A helical minibinder against a DUF2480 family protein

An isoleucine on a surface loop lay at the centre of this site, with an aspartate close by and more greasy side chains on a neighbouring loop. The target was a DUF2480 family protein from Bacteroidota, and the binder was a miniprotein of 68 residues. All structures and binding effects here were computed estimates, which only experiments could confirm.

Target sequence: MESIPNKIANSGLITIDLEDYYINGERMQLDIAPWLFEGIILKEKDFRQHVKDHNWSQYQDAYVSVHCSEDAIIPQWAYMLLSSALAPHANRVIYGNAEVLETVLMEEALQKADLSEYHDKRIILKGCGHLPIPPQAYMKMVSLLQPLAKSIMFGEACSTVPIYKKK

Starting binder: SNEIYREIYEAAEEFLKTTRDIPLLEKALRYIRKIIAALAEAGDDEELERLYEEAEKEVEDKLEELRQ

Folding the sequences together gives this model.
Amino acid sequence: MESIPNKIANSGLITIDLEDYYINGERMQLDIAPWLFEGIILKEKDFRQHVKDHNWSQYQDAYVSVHCSEDAIIPQWAYMLLSSALAPHANRVIYGNAEVLETVLMEEALQKADLSEYHDKRIILKGCGHLPIPPQAYMKMVSLLQPLAKSIMFGEACSTVPIYKKK
Amino acid sequence: SNEIYREIYEAAEEFLKTTRDIPLLEKALRYIRKIIAALAEAGDDEELERLYEEAEKEVEDKLEELRQ
Repeated sequence: MESIPNKIANSGLITIDLEDYYINGERMQLDIAPWLFEGIILKEKDFRQHVKDHNWSQYQDAYVSVHCSEDAIIPQWAYMLLSSALAPHANRVIYGNAEVLETVLMEEALQKADLSEYHDKRIILKGCGHLPIPPQAYMKMVSLLQPLAKSIMFGEACSTVPIYKKK
Repeated sequence: SNEIYREIYEAAEEFLKTTRDIPLLEKALRYIRKIIAALAEAGDDEELERLYEEAEKEVEDKLEELRQ
């Protein structure tokens, strides 16, 4: 029996699923638009009262994105106050909407990843999945792999889109 | 209403003393100009209109300084 041709044909091919890097946990949003005067501007005394009255323990161990859904005049120190109030509770606090939160979490997870096993490998970056994987994660993985990999393809083993090939 | 615009002016005055954030100042300027237009159309509070015109100039001058 000759398994060597099949082993040689497949020995350099690895499929990567970005869902394996997805950080699990509760996602929560804090929109400060309701705390503004007329949806236009932040009044410091009112804002500080909202911060005092807000139930911060609801965010315990959550991944929190903070933003304002109104196109309003909000000084940077307001977001600093929110970051400070969330710090004892949340696992992570970022400025932005839900999409930005997923982008930051994936960026951080991929930055920490040990990708040394992919040295000189032919990579298929898997396309389909159930988790909200942001486009930035695909771009980041290409940036990390391109110095290492022999080639990068997108899709499935039987149906790929070529991305990069080492010269 | 003019009462709302007066409260916005007071909040903006405090904010404008301390910020050097160009995007934020640009946003404030757009709101100020809309409010000036509304006050001018109503024509019933010349003092408040003058205060907003002064704020507009102050923001414009600060933006010019910061963009150098």

That isoleucine was the target's I73. From the binder's second helix, L24, K27 and Y31 met it and its neighbours, with K27 also forming a salt bridge to target D71. From the first helix, I4, E7, I8 and A11 lay along the target loop carrying F37, E38, I41 and K43, while binder F15 reached over to I73. Every swap was made in the binder, and each design was compared with the best so far, the current lead.

Design 1. Once E7K, F15Y and L24M were adopted, the binder was predicted to bind far more loosely, with no reliable placement on the target. E7 had paired with target K43, F15 had rested on target I73, and L24 had covered target I73, I74 and P75. Turning a salt bridge into two positive charges may have hurt, but the three swaps could not be separated. The starting binder remained the current lead.

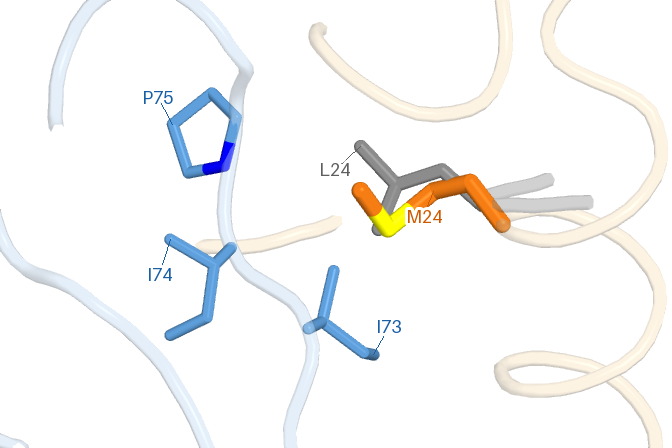
L24M beside target I73, I74 and P75, with the old side chain in gray, the new one in orange and target residues in blue. These views use one predicted model apiece and draw its polar contacts as dashes; the text follows the consensus of the predictions, so the two can differ.

Design 2. Upon L24P, the complex was predicted to form much less readily. Leucine had supplied a greasy surface for target I73, I74 and P75, and with proline no dependable arrangement emerged. Proline has a short reach and no backbone NH, so it may have both removed packing and distorted the second helix. Leucine stayed.

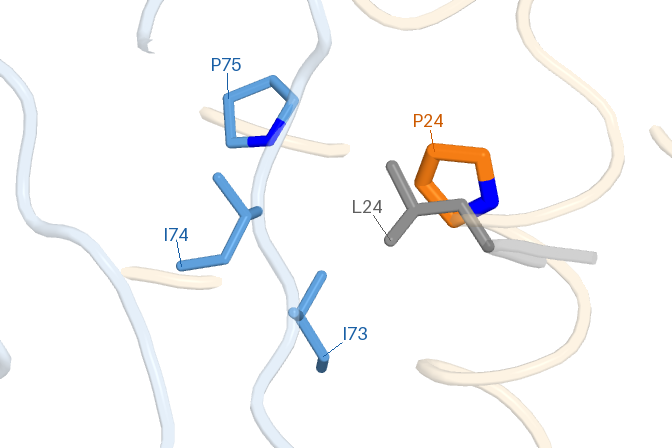
L24P with target I73, I74 and P75.

Design 3. In the A12L variant, predicted recognition of the target was better. Alanine on the first helix had only grazed target I41, whereas leucine settled against it. The longer nonpolar side chain probably helped shield that isoleucine from water. This design became the current lead.

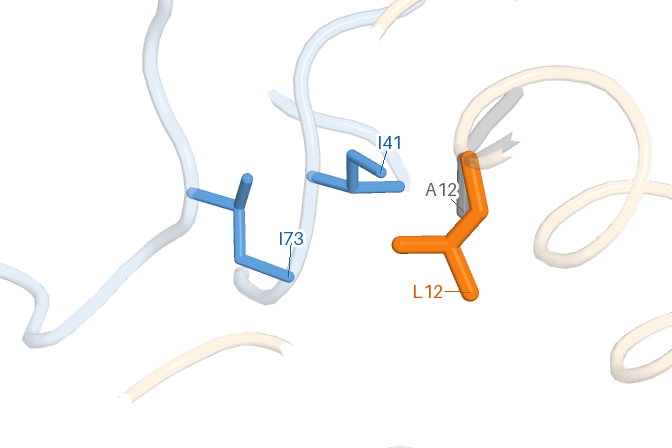
A12L with target I41 and I73.

Design 4. With A11V, L24I and K27N adopted, the binder was expected to hold the target more loosely. V11 kept target I41 and added K43, while position 24 moved from a glancing touch on target I74 to packing against Q76. N27 hydrogen-bonded to target D71 and the A72 backbone, but lacked the lysine's salt bridge and its packing along D71, A72 and I73. That lost packing may have outweighed the new contacts here and elsewhere, though no swap was tested alone. None was kept.

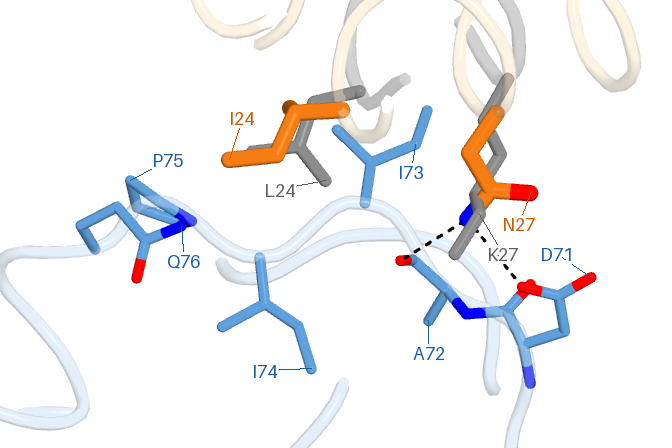
K27N and L24I along the target stretch from D71 to Q76.

Design 5. Upon K27E, the modelled complex formed far less readily. The lysine had paired with target D71 and hydrogen-bonded to the backbone of target A72, and the variant found no convincing position. Glutamate would have brought a negative charge up to the aspartate, making repulsion a likely cause. The current lead stood.

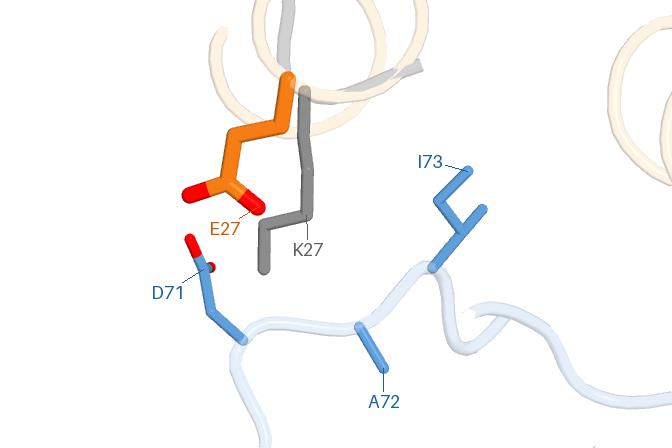
K27E, overlaid on the earlier design's pose, with target D71, A72 and I73.

Design 6. In the Y31K variant, computed recognition was essentially intact. Tyrosine, on the second helix, had touched target I40 and I73 and hydrogen-bonded to the backbone of D71. Lysine kept that bond and lay against target A72 and I73, while binder I8 picked up the contact with I40. An aromatic ring therefore seemed dispensable here, but with no clear gain the swap was set aside.

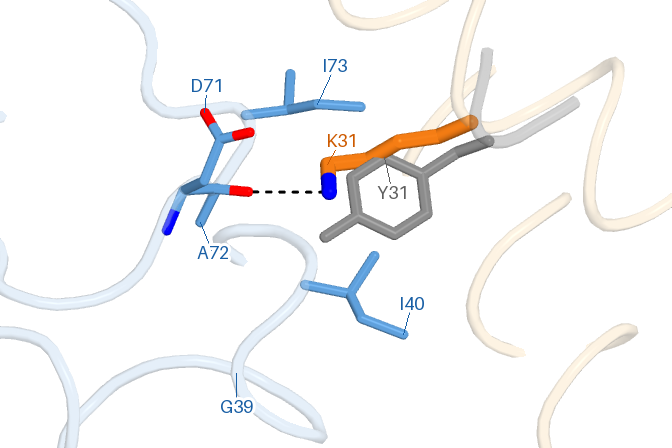
Y31K among target I40, D71, A72 and I73.

Design 7. Once K27V, Y31H and E41A were in place, the binder was predicted to bind more tightly. V27 gave up the lysine's salt bridge and hydrogen bond, yet still packed against target D71, A72 and I73. H31 preserved the tyrosine's contacts, including the bond to the D71 backbone, and binder A28 now met target I73. Binder position 41 had no lasting contact as either glutamate or alanine. Smaller side chains may have let the helix sit more snugly, although the credit belonged to the set. All three swaps entered the current lead.

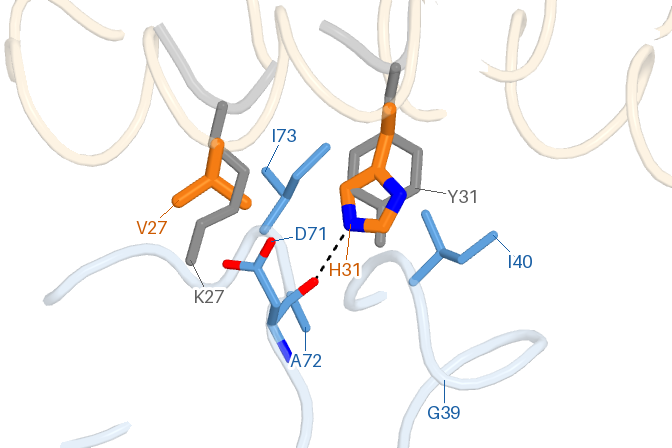
Y31H and K27V with target I40, D71, A72 and I73.

Design 8. Upon H31M, the complex was expected to form much less readily. Methionine still packed on target I40 and I73, but the hydrogen bond to the D71 backbone vanished, and binder L12 lost its contact with target I41. Tyrosine, lysine and histidine could all donate a hydrogen bond from their side chains, and methionine could not. That suggested greasy contact alone was insufficient at this position, and histidine was retained.

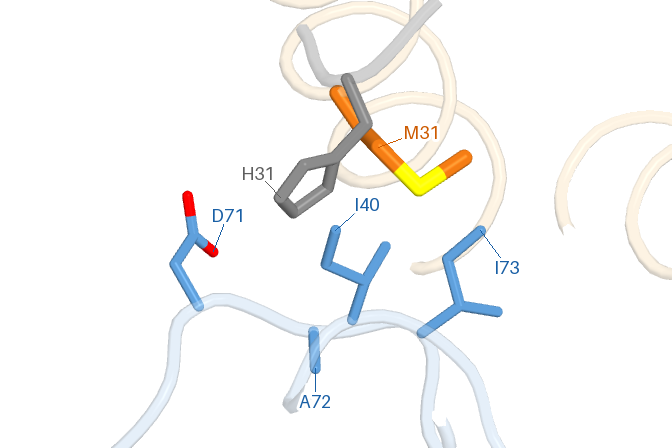
H31M with target I40, D71, A72 and I73.

Design 9. In the L12M variant, predicted recognition was about the same. Leucine had rested firmly on target I41, while methionine only brushed I41 and I73, and binder H31 lost its packing on I73. The thinner contacts did not explain the level result, though a flexible nonpolar chain may have offered similar shelter from water. The current lead kept leucine.

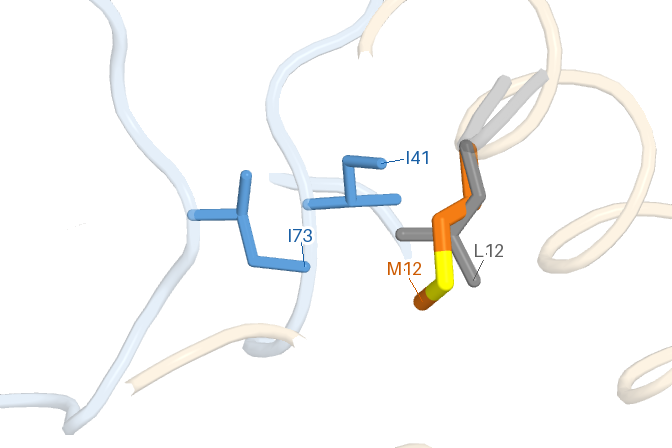
L12M with target I41 and I73.

Design 10. With V27W adopted, the binder was predicted to bind far more loosely. Valine had fitted against target D71, A72 and I73, but the tryptophan variant had no trustworthy docking. Since a long, flexible lysine had been accommodated here, the trouble was probably the breadth and rigidity of the rings. Valine remained.

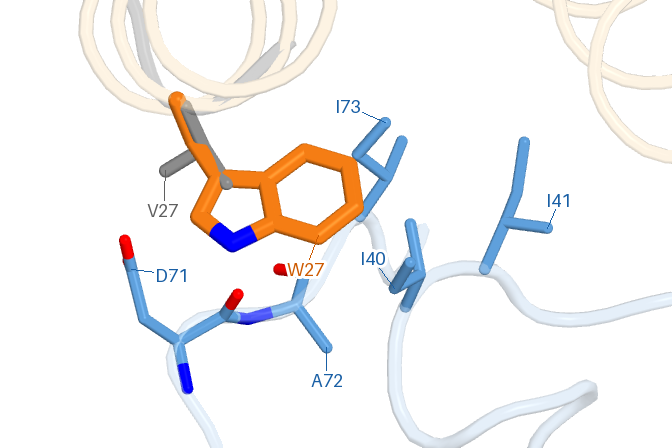
V27W, overlaid on the earlier design's pose, with target I40, I41, D71, A72 and I73.

Design 11. Upon L24Y, A28M and H31Y, the computed complex formed far less readily, and its geometry was left uncertain. All three original residues had touched target I73, and each replacement was larger, so crowding was a plausible cause. Tyrosine at 31 had served in earlier leads, which cast more suspicion on the other two swaps without singling out either. The set was dropped.

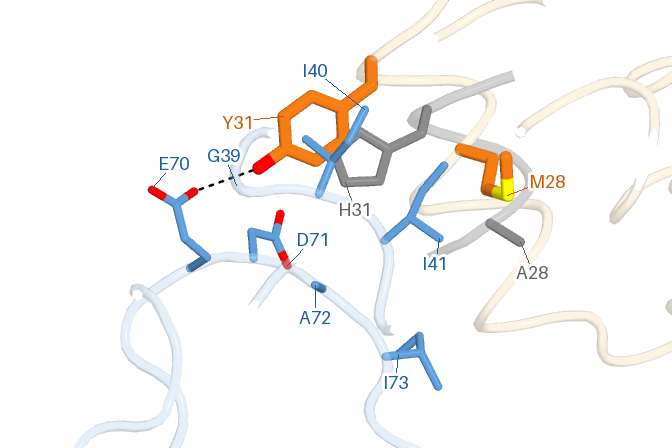
H31Y and A28M near target I40, I41, D71, A72 and I73.

Design 12. In the variant with I8L, A11P and V27Y, predicted recognition was much poorer, and no credible binding arrangement appeared. I8 had touched target F37, A11 had touched target I41, and V27 had lain along target D71 to I73. Proline could have disrupted the first helix, and tyrosine could have crowded the loop as tryptophan seemed to, but their shares were unknown. The current lead was unchanged.

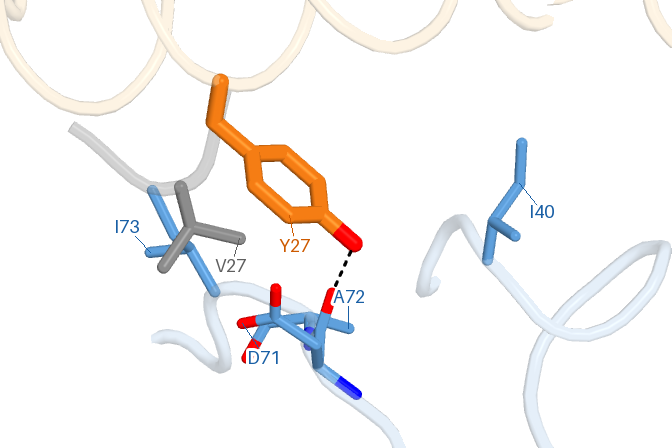
V27Y with target I40, D71, A72 and I73.

Design 13. Once E7S was adopted, the binder was expected to bind about as before. Serine still touched target F37 and replaced the salt bridge to target K43 with a hydrogen bond, while binder A11 gained contact with K43. A neutral polar partner apparently sufficed for this lysine. The swap brought no clear advantage and was not carried forward.

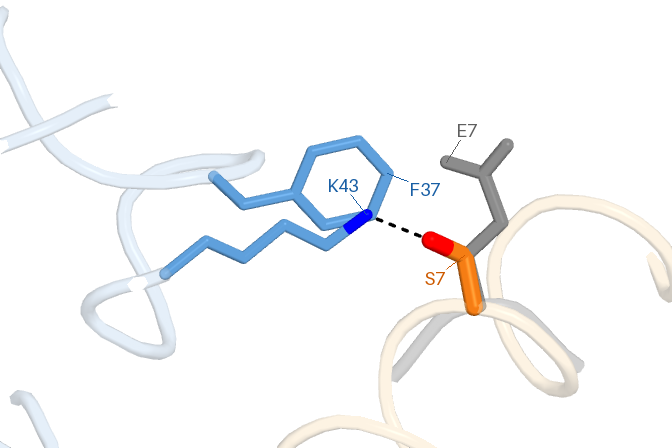
E7S with target F37 and K43.

Design 14. Upon F15L, the complex was predicted to form more readily. Phenylalanine had leaned on target I73, whereas leucine touched I41 and P75, one on each target loop. Binder I8 also gained contact with I41. The smaller, branched side chain seemed to suit the nonpolar space between the loops better than a flat ring, and this design became the current lead.

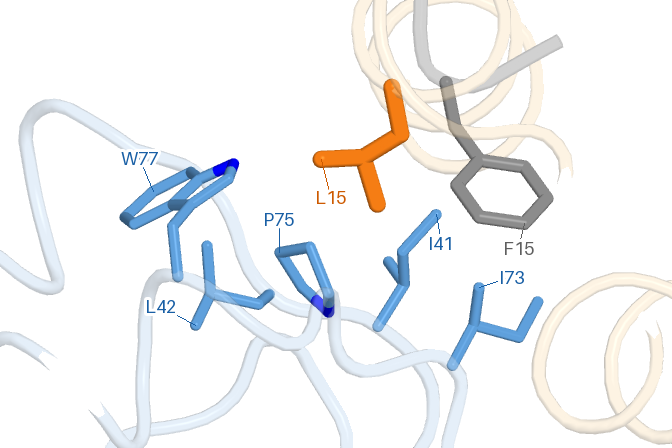
F15L among target I41, L42, I73, P75 and W77.

Design 15. In the variant with E7S, I8L and A28S, modelled recognition was far poorer. S7 touched target F37 but made no bond to K43. L8 still met target F37, I40 and I41, and S28 still met target I73, so the contacts did little to explain so large a fall. E7S alone had been tolerated in the previous lead, which raised suspicion of the altered branching at 8 or a hydroxyl against an isoleucine at 28. None of the swaps was kept.

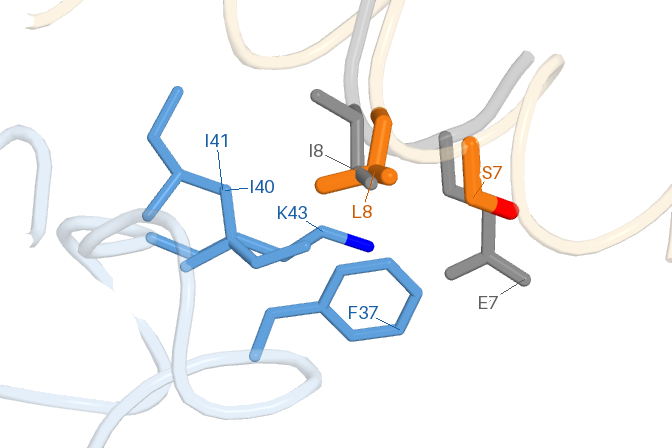
I8L and E7S with target F37, I40, I41 and K43.

Design 16. With I8G adopted, the binder was predicted to bind much more loosely and could not be placed with confidence. Isoleucine had spanned target F37, I40 and I41. Glycine removed that nonpolar surface altogether and probably destabilized the first helix as well. Isoleucine stayed.

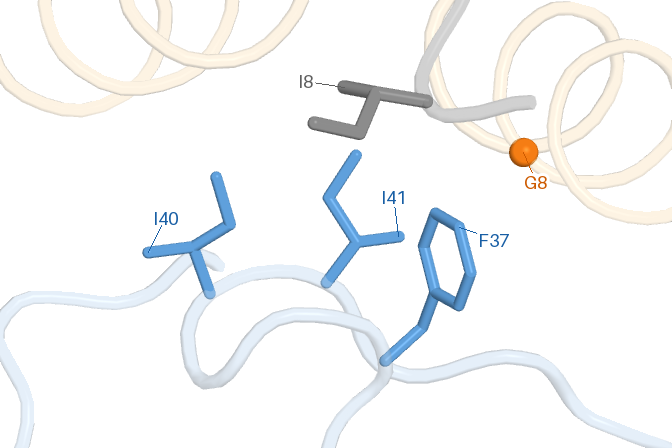
I8G with target F37, I40 and I41.

Design 17. Upon A11M, V27W and H31V, the complex was expected to form far less readily, with no well-defined arrangement. V27W alone had already been very damaging, and valine at 31 could not supply histidine's hydrogen bond to the target D71 backbone. The effect of methionine where A11 had faced target I41 could not be read separately. The current lead held.

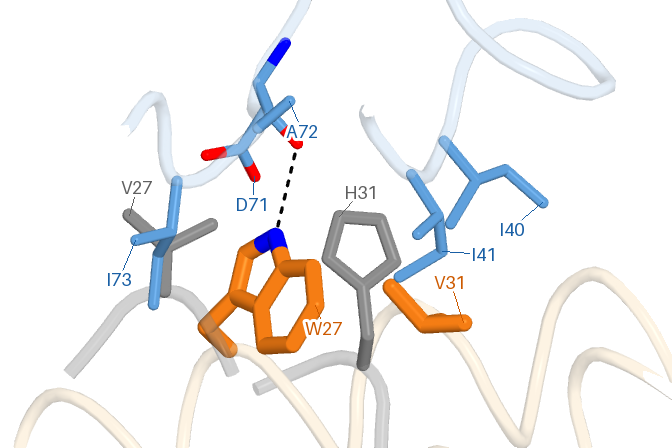
V27W and H31V with target I40, I41, D71, A72 and I73.

Design 18. In the I4A variant, computed recognition remained about the same. Alanine, early in the first helix, still touched target F37 and E38 as isoleucine had. This edge of the interface seemed to need little bulk, but the swap offered no clear gain and was left out.

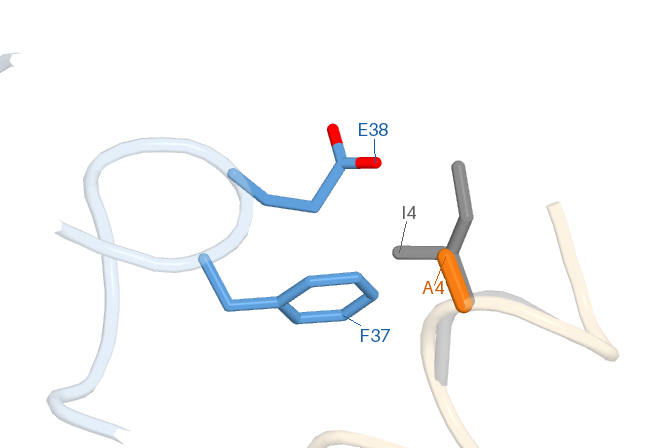
I4A with target F37 and E38.

The best overall was design 14, which carried A12L, F15L, K27V, Y31H and E41A. It was predicted to bind far better than the starting binder, and its interface was modelled with confidence.

Final binder: SNEIYREIYEALEELLKTTRDIPLLEVALRHIRKIIAALAAAGDDEELERLYEEAEKEVEDKLEELRQ

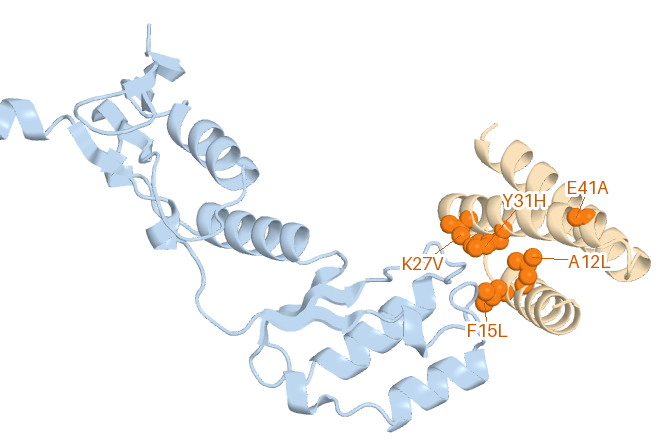
The whole final complex, with the target in pale blue, the binder in pale orange and the side chains that differ from the start as orange spheres.

What the predictions favored was close nonpolar packing across two target loops. On the binder's first helix, that meant isoleucine at 8 against target F37, I40 and I41, leucine or methionine at 12 near I41, and leucine at 15 linking I41 to P75. Binder position 4 tolerated alanine, and position 7 accepted glutamate or, as a lone swap, serine beside target K43.

On the second helix, the predictions favored L24, a compact V27 and a small A28 around target I73, with a hydrogen-bond donor at 31 for the target D71 backbone. The best design needed no positive charge at 27, although its R30 did form a salt bridge with D71. The choices predicted to weaken binding, and so to avoid, were a negative charge or a bulky ring at 27, proline at 24, glycine at 8, and a side chain at 31 unable to donate that hydrogen bond.